The target was an immunoglobulin V-set domain-containing protein from Cyprinoidei.

Target sequence: MLTLYPDTEIQKDELIVWMFGEEDNLIAQMTVRSRETFDGADGRFRDRLKLDENTGSLTIRNIKSEHAGHYKLQISSGSRRTKYKKFKVITWFHGKQCE

Starting nanobody (VHH), numbered sequentially along the chain: QVQLQESGGGLVQAGGSLRLSCAASGNISSIRSYGWYRQAPGKERELVASINSYGITNYADSVKGRFTISRDNAKNTVYLQMNSLKPEDTAVYYCAALKINIPGFRASFDRLADYWGQGTQVTVSS

A model of the two together, with the target as the first chain:
Amino acid sequence: MLTLYPDTEIQKDELIVWMFGEEDNLIAQMTVRSRETFDGADGRFRDRLKLDENTGSLTIRNIKSEHAGHYKLQISSGSRRTKYKKFKVITWFHGKQCE
Amino acid sequence: QVQLQESGGGLVQAGGSLRLSCAASGNISSIRSYGWYRQAPGKERELVASINSYGITNYADSVKGRFTISRDNAKNTVYLQMNSLKPEDTAVYYCAALKINIPGFRASFDRLADYWGQGTQVTVSS
């Protein structure tokens, strides 16, 4: 499994959003009151995603080659500038690097 | 950098129809999803309908079967066809654009909206 970390303190008024791929598909979101994960545009994340309620970290269980690619984290509030963080996830199959 | 302009609101009798339009201009290549929201006096703003970049549509239960969201990519315009209107549909209707591709209907999607129009009034008389 693979965990992606915000590596910043998450404030109580913040909305955390995780996105996958070039189309910025919503795969997870979190507030202090709610947490939700989504299967992705083609269902590739079904039953694989976990959000940590304290850190906003995203865990991908049983990661496969179709989960390789770009992830984007967005952290927003009503009063602060929106923060972004990008991740590139690479998987290794048959001695080849996969995106 | 994105401007949204709603039009097509007005006064209509119960059972009637209206078609709302939302024209998008500016740096529209970043937009992945559109939504129509409404707000009646004294109530919270609610999502009515959404459409994503794959053409997947979603509707609030209160409008399902009566309202239809569509988009014309050549005109950069999103529509809301409202049929069988009821007095309870009276509200200011807002167009919203999102840089995030949404998979379905969610009450929290208003916090995901990056751009908002000014709103258009719809009044349904009994």

All structures and binding outcomes here were predicted computationally, and none was measured experimentally.

Mutant 1 put phenylalanine in place of the nanobody's Tyr54 (CDR2) and proline in place of Leu112 (CDR3), and was predicted to bind far worse than the starting design. Tyr54 had packed against the target's Glu23, Asn25 and Ala41 and hydrogen-bonded to Asn25, while Leu112 had rested on target Leu15. Phenylalanine lacks the hydroxyl and proline constrains the backbone, either of which might explain why no reliable pose emerged.

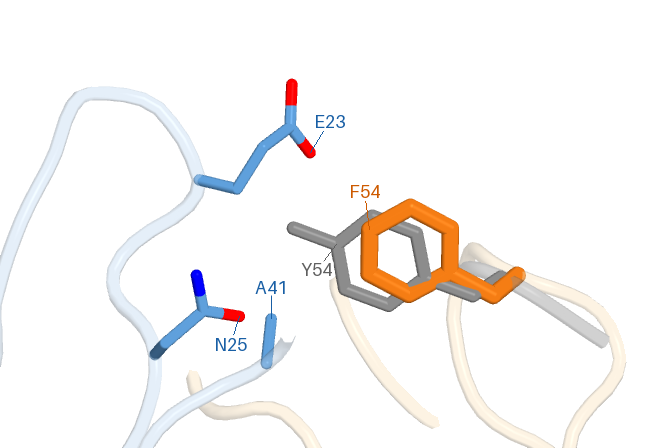
Phenylalanine in place of Tyr54, overlaid on the earlier pose near Glu23, Asn25 and Ala41, with the old side chain gray, the new one orange and target residues blue. Here and below, any dashes link polar atoms that lie close in one sampled model; the description keeps to bonds found in a majority of the models.

Mutant 2, with leucine in place of both Arg32 (CDR1) and Ser53 (CDR2), was strongly disfavored by the calculation. Arg32 had formed salt bridges with the target's Glu23 and Asp24 and hydrogen-bonded to the backbone of Glu22 and Glu23, whereas Ser53 had only grazed Glu23. Leucine cannot offer this acidic loop such polar interactions, and the complex was not modelled with confidence.

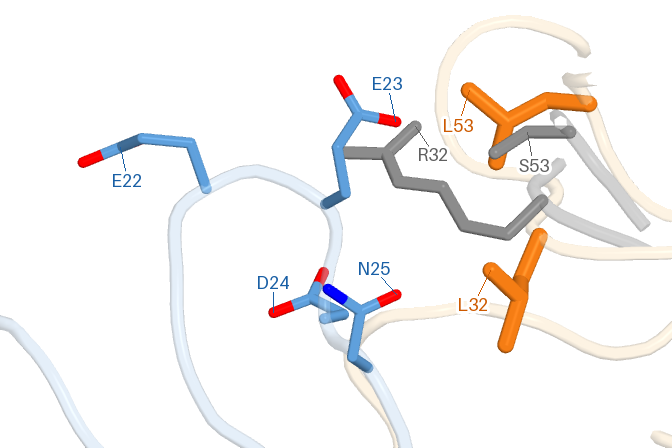
Leucine in place of Arg32 and Ser53, overlaid on the earlier pose near target residues Glu22 to Asn25.

Arginine in place of Tyr54 and leucine in place of Arg111 (CDR3) made mutant 3 much less likely to bind, by the model. Arg54 only brushed the target's Glu23, despite their complementary charges. Leu111 lost the hydrogen bond to the backbone of target Asp13 and scarcely reached Leu15, so both sites gave up contact.

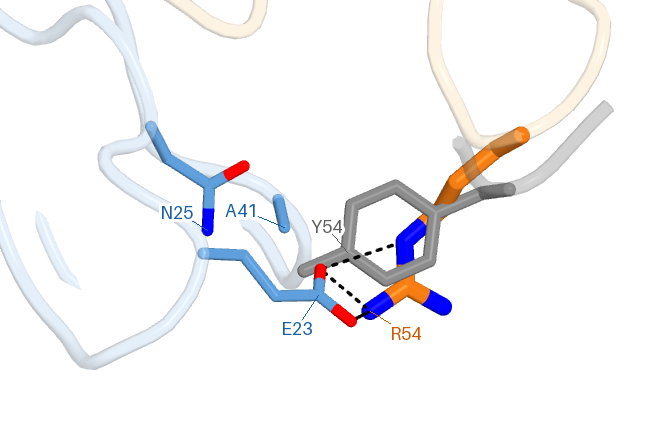
Arginine in place of Tyr54, with target Glu23, Asn25 and Ala41.

Mutant 4 had glycine in place of Ser53 and phenylalanine in place of Leu112, and was predicted to bind worse. Gly53 made no lasting contact, while the larger Phe112 spread from the target's Leu15 onto Val17, Leu26 and Gln29. Elsewhere, Arg32 gained packing on target Asp24, but Arg106 lost its salt bridge to target Glu36 and Phe109 left target Leu26. The ring may have gained its contacts at the expense of its CDR3 neighbors.

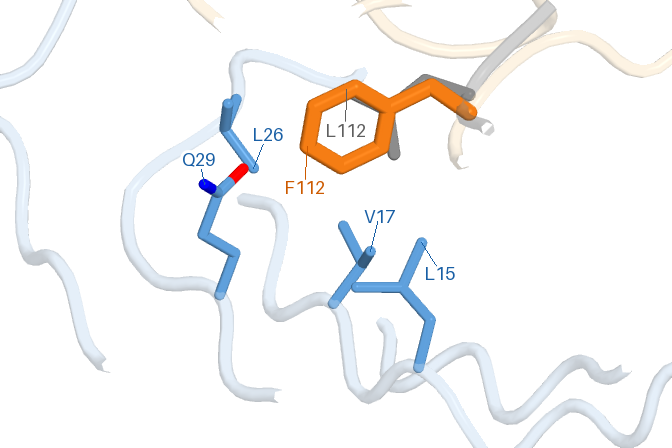
Phenylalanine in place of Leu112, with target Leu15, Val17, Leu26 and Gln29.

With asparagine in place of Arg106 and valine in place of Leu112, mutant 5 was disfavored by the calculation. The short, neutral Asn106 hydrogen-bonded to the target's Gln29, giving up the salt bridge to Glu36 and the packing on Phe38. Val112 stayed on target Leu15, but Arg111 no longer packed there and Phe109 lost target Leu26. These losses apparently outweighed the new bond and added packing of Arg32 on target Asp24.

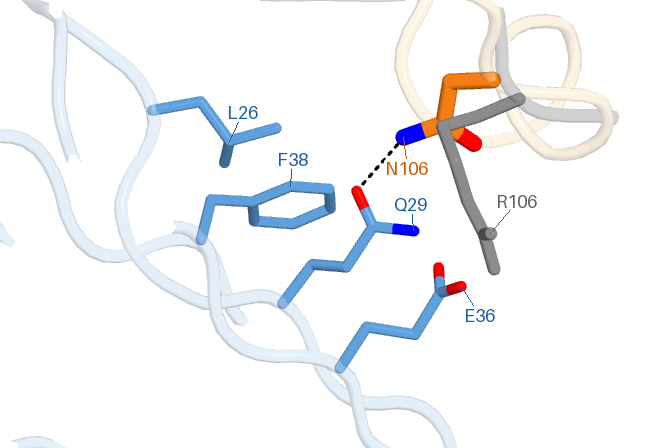
Asparagine in place of Arg106, with target Leu26, Gln29, Glu36 and Phe38.

Mutant 6 combined methionine in place of Tyr54 with serine in place of Leu112 and was predicted to bind much worse. It had no dependable pose. Methionine lacks tyrosine's ring and hydroxyl, and serine offers little nonpolar surface to the target's Leu15, so either could have been responsible.

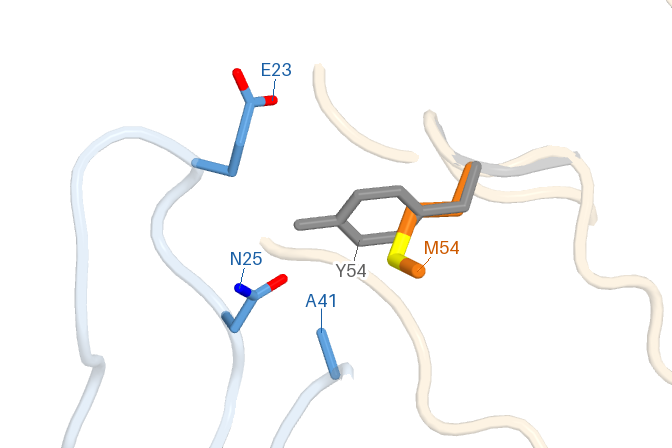
Methionine in place of Tyr54, overlaid on the earlier pose near target Glu23, Asn25 and Ala41.

Threonine in place of Ser108 (CDR3) and tyrosine in place of Arg111 left mutant 7 less likely to bind, by the model. Thr108 did not maintain the hydrogen bond to the target's Gln29. Tyr111 packed on target Leu15 and Thr31 but lost the bond to the Asp13 backbone, and Phe109 came off target Leu26. Extra aromatic packing seemed a poor exchange for these interactions.

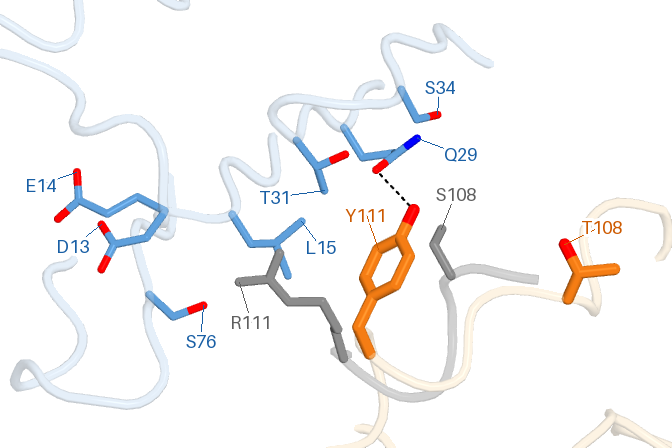
Tyrosine in place of Arg111 and threonine in place of Ser108, with target residues including Asp13, Leu15, Gln29 and Thr31.

Mutant 8 carried valine in place of Tyr54 and tyrosine in place of Asn101 (CDR3), and the calculation heavily disfavored it. Asn101 had paired its backbone with that of the target's Asp24 and Leu26, while packing against and hydrogen-bonding to Asn25. Both mutations thus altered partners of Asn25, and no credible pose was found. A bulky ring may not have fitted so close to the target's main chain.

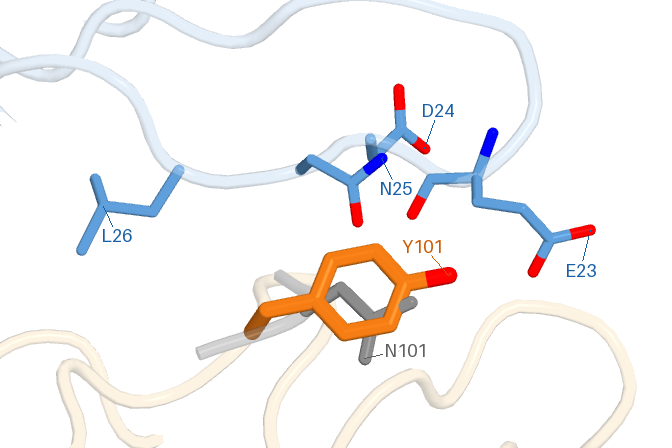
Tyrosine in place of Asn101, overlaid on the earlier pose near target residues Glu23 to Leu26.

Mutant 9, with phenylalanine in place of Tyr54 and tyrosine in place of Arg106, was predicted to bind far worse. Phe54 still packed on the target's Glu23 and Ala41 but lost Asn25, consistent with a role for the missing hydroxyl. Tyr106 held no stable contact where arginine had engaged target Glu36 and Phe38.

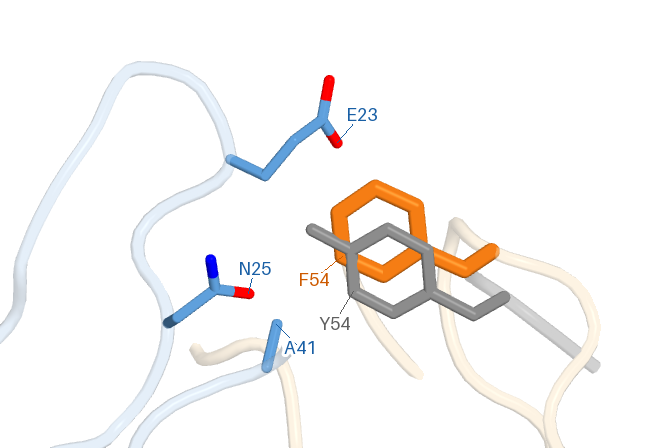
Phenylalanine in place of Tyr54, with target Glu23, Asn25 and Ala41.

Mutant 10, with alanine in place of Leu98 (CDR3) and asparagine in place of Ser108, was predicted to bind better. Position 98 had no persistent target contact before or after, and Asn108 kept a hydrogen bond to the target's Gln29, now involving backbone. Ala107 gained packing on target Phe38 and Leu112 on target Val17, while Arg32 lost its salt bridge to target Asp24 and Phe109 left target Leu26. CDR3 may have settled differently, though neither mutation could be credited alone. This mutant became the running best, carrying both forward.

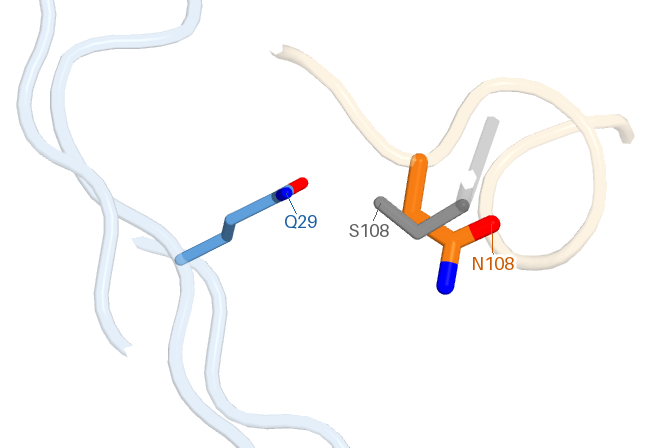
Asparagine in place of Ser108, with target Gln29.

Aspartate in place of Asn101 and valine in place of Ala107 made mutant 11 far less likely to bind than the new running best, by the model. Its placement on the target was uncertain. Aspartate preserves asparagine's size but would bring negative charge near the target's Glu23 and Asp24, and the branched valine may have crowded target Phe38.

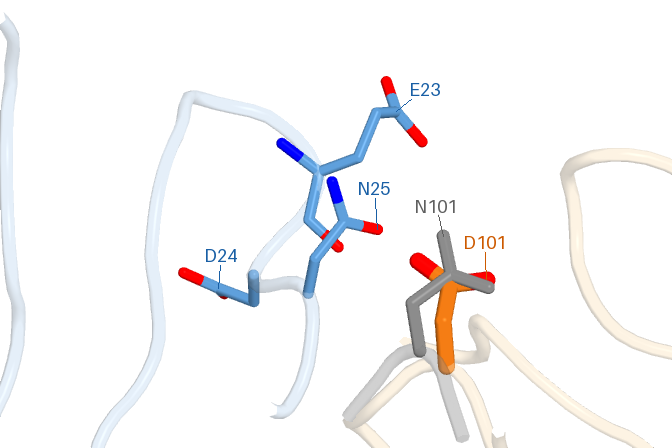
Aspartate in place of Asn101, overlaid on the earlier pose near target Glu23, Asp24 and Asn25.

Mutant 12 had phenylalanine in place of Arg32 and lysine in place of Tyr54, and was disfavored by the calculation. Phe32 kept the packing on the target's Glu23, while the salt bridge to it passed to Lys54. The lysine also packed on target Ala41 but did not engage Asn25. Relocating the positive charge apparently did not replace all that the original pair had provided.

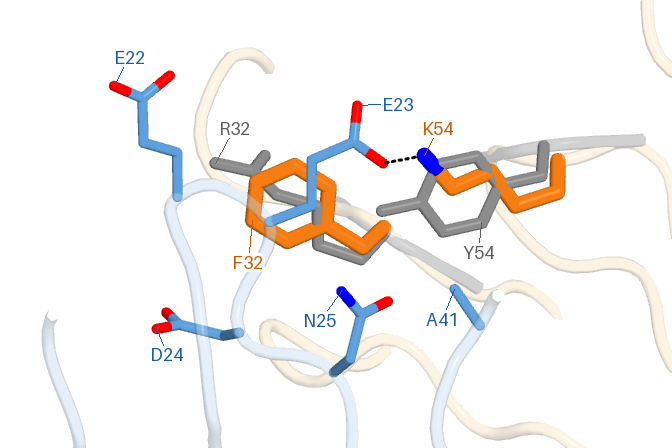
Lysine in place of Tyr54 and phenylalanine in place of Arg32, with target Glu22 to Asn25 and Ala41.

With serine in place of Ile100 (CDR3) and isoleucine in place of Leu112, mutant 13 was predicted to bind much worse. Ile100 had covered the target's Met19 and Leu26, and Leu112 had lain against target Val17. No trustworthy pose remained. A small polar serine would leave that hydrophobic patch poorly covered, although altered branching at 112 may also have mattered.

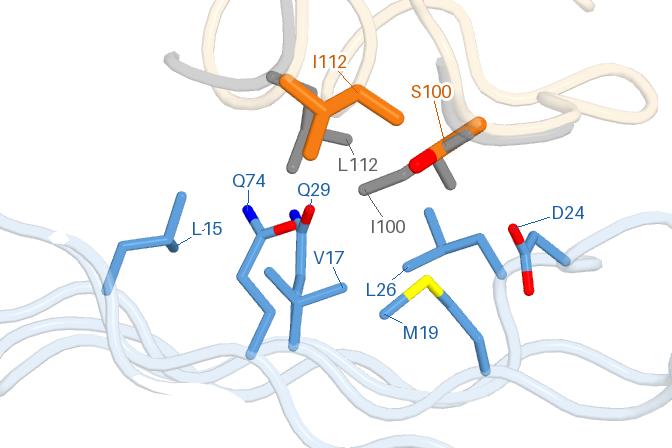
Serine in place of Ile100 and isoleucine in place of Leu112, overlaid on the earlier pose near target residues including Leu15, Val17, Met19 and Leu26.

Mutant 14 placed threonine in place of Ile100 and glutamate in place of Pro103 (CDR3), and was strongly disfavored by the calculation. Pro103 had packed on the target's Leu26 and Phe38, next to the patch covered by Ile100. Both replacements brought polar groups to a nonpolar surface, plausibly explaining why the model could not dock the mutant confidently.

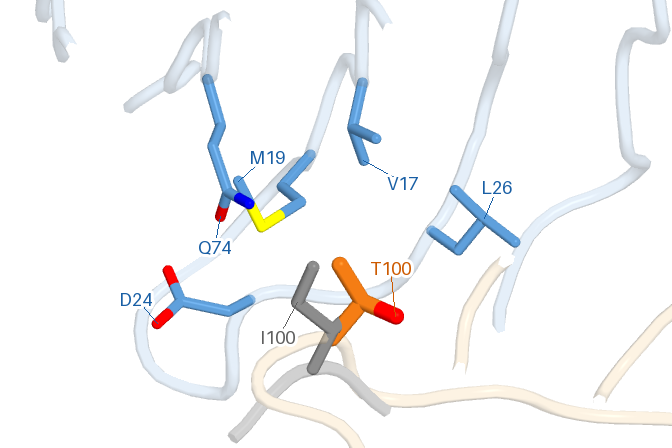
Threonine in place of Ile100, with target Val17, Met19, Asp24, Leu26 and Gln74.

Arginine in place of Lys99 (CDR3) and valine in place of Leu112 left mutant 15 much less likely to bind, by the model. Lys99 had made only marginal contact with the target's Asp24, and Leu112 had packed on target Val17. Both mutations were conservative, and these contacts did not readily explain the loss of a reliable pose.

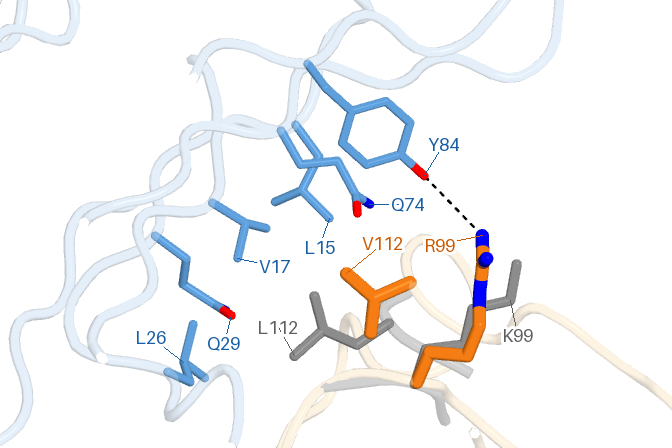
Valine in place of Leu112 and arginine in place of Lys99, with target residues including Leu15, Val17, Leu26 and Gln29.

Mutant 16, with phenylalanine in place of Ser53 and serine in place of Gly104 (CDR3), was predicted to bind far better. In the running best, Ser53 had hydrogen-bonded to the target's Glu23, and Phe53 packed against that residue instead. Ser104 lightly touched target Phe38, where glycine had made no lasting contact, and Leu112 lost target Val17. The ring may have covered the glutamate's nonpolar stem and the serine may have stiffened CDR3, but their effects were not separated. Both were retained in the new running best.

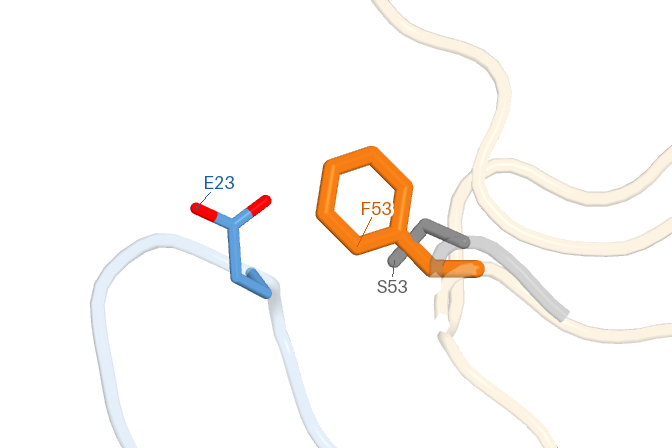
Phenylalanine in place of Ser53, with target Glu23.

Mutant 17 added tyrosine in place of Asn101 and arginine in place of Ser104, and the calculation strongly disfavored it. As in mutant 8, tyrosine at 101 came with an uncertain pose, suggesting that it disturbed the pairing with the target's Asp24 to Leu26. The long, charged Arg104 beside target Phe38 could also have contributed.

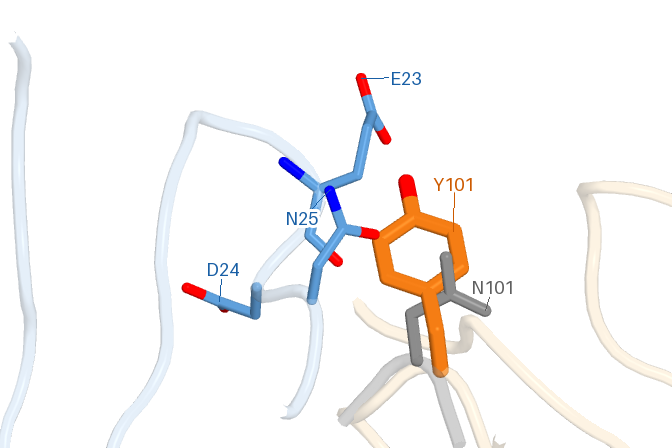
Tyrosine in place of Asn101, overlaid on the earlier pose near target Glu23, Asp24 and Asn25.

The best design overall was mutant 16, which differed from the start by Phe53, Ala98, Ser104 and Asn108. It had a confidently modelled interface and was predicted to bind far better than the starting nanobody.

Final sequence: QVQLQESGGGLVQAGGSLRLSCAASGNISSIRSYGWYRQAPGKERELVASINFYGITNYADSVKGRFTISRDNAKNTVYLQMNSLKPEDTAVYYCAAAKINIPSFRANFDRLADYWGQGTQVTVSS

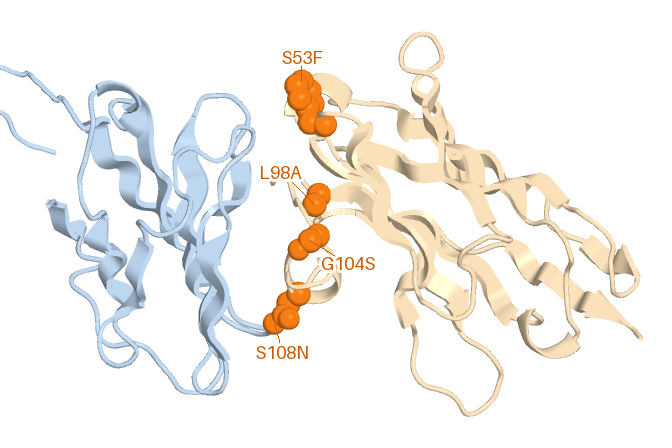
The final complex, with the target pale blue, the nanobody pale orange and the side chains that differ from the start as orange spheres.

Because mutations came in pairs, the preferences at single positions remained inferences. At the center of the interface, the predictions favored a compact, neutral Asn101, paired by backbone with the target's Asp24 and Leu26 and bonded to Asn25. Around it they favored nonpolar Ile100, Pro103 and Ala107 over the target's Met19, Leu26 and Phe38, and Leu112 on target Leu15. Near the target's acidic loop, they favored Arg32 and the aromatic Phe53 and Tyr54 against Glu23, with the tyrosine also bonding to Asn25. Long, basic side chains suited 106 and 111, reaching target Glu36 and the Asp13 backbone respectively, while Asn108 engaged target Gln29.

The predictions argued against bulk or negative charge at 101, polar replacements at 100 and 103, and removal of the arginines at 32, 106 and 111. Every mutant that replaced Tyr54 or Leu112 was disfavored, even when the new side chain was similar or reached more of the target.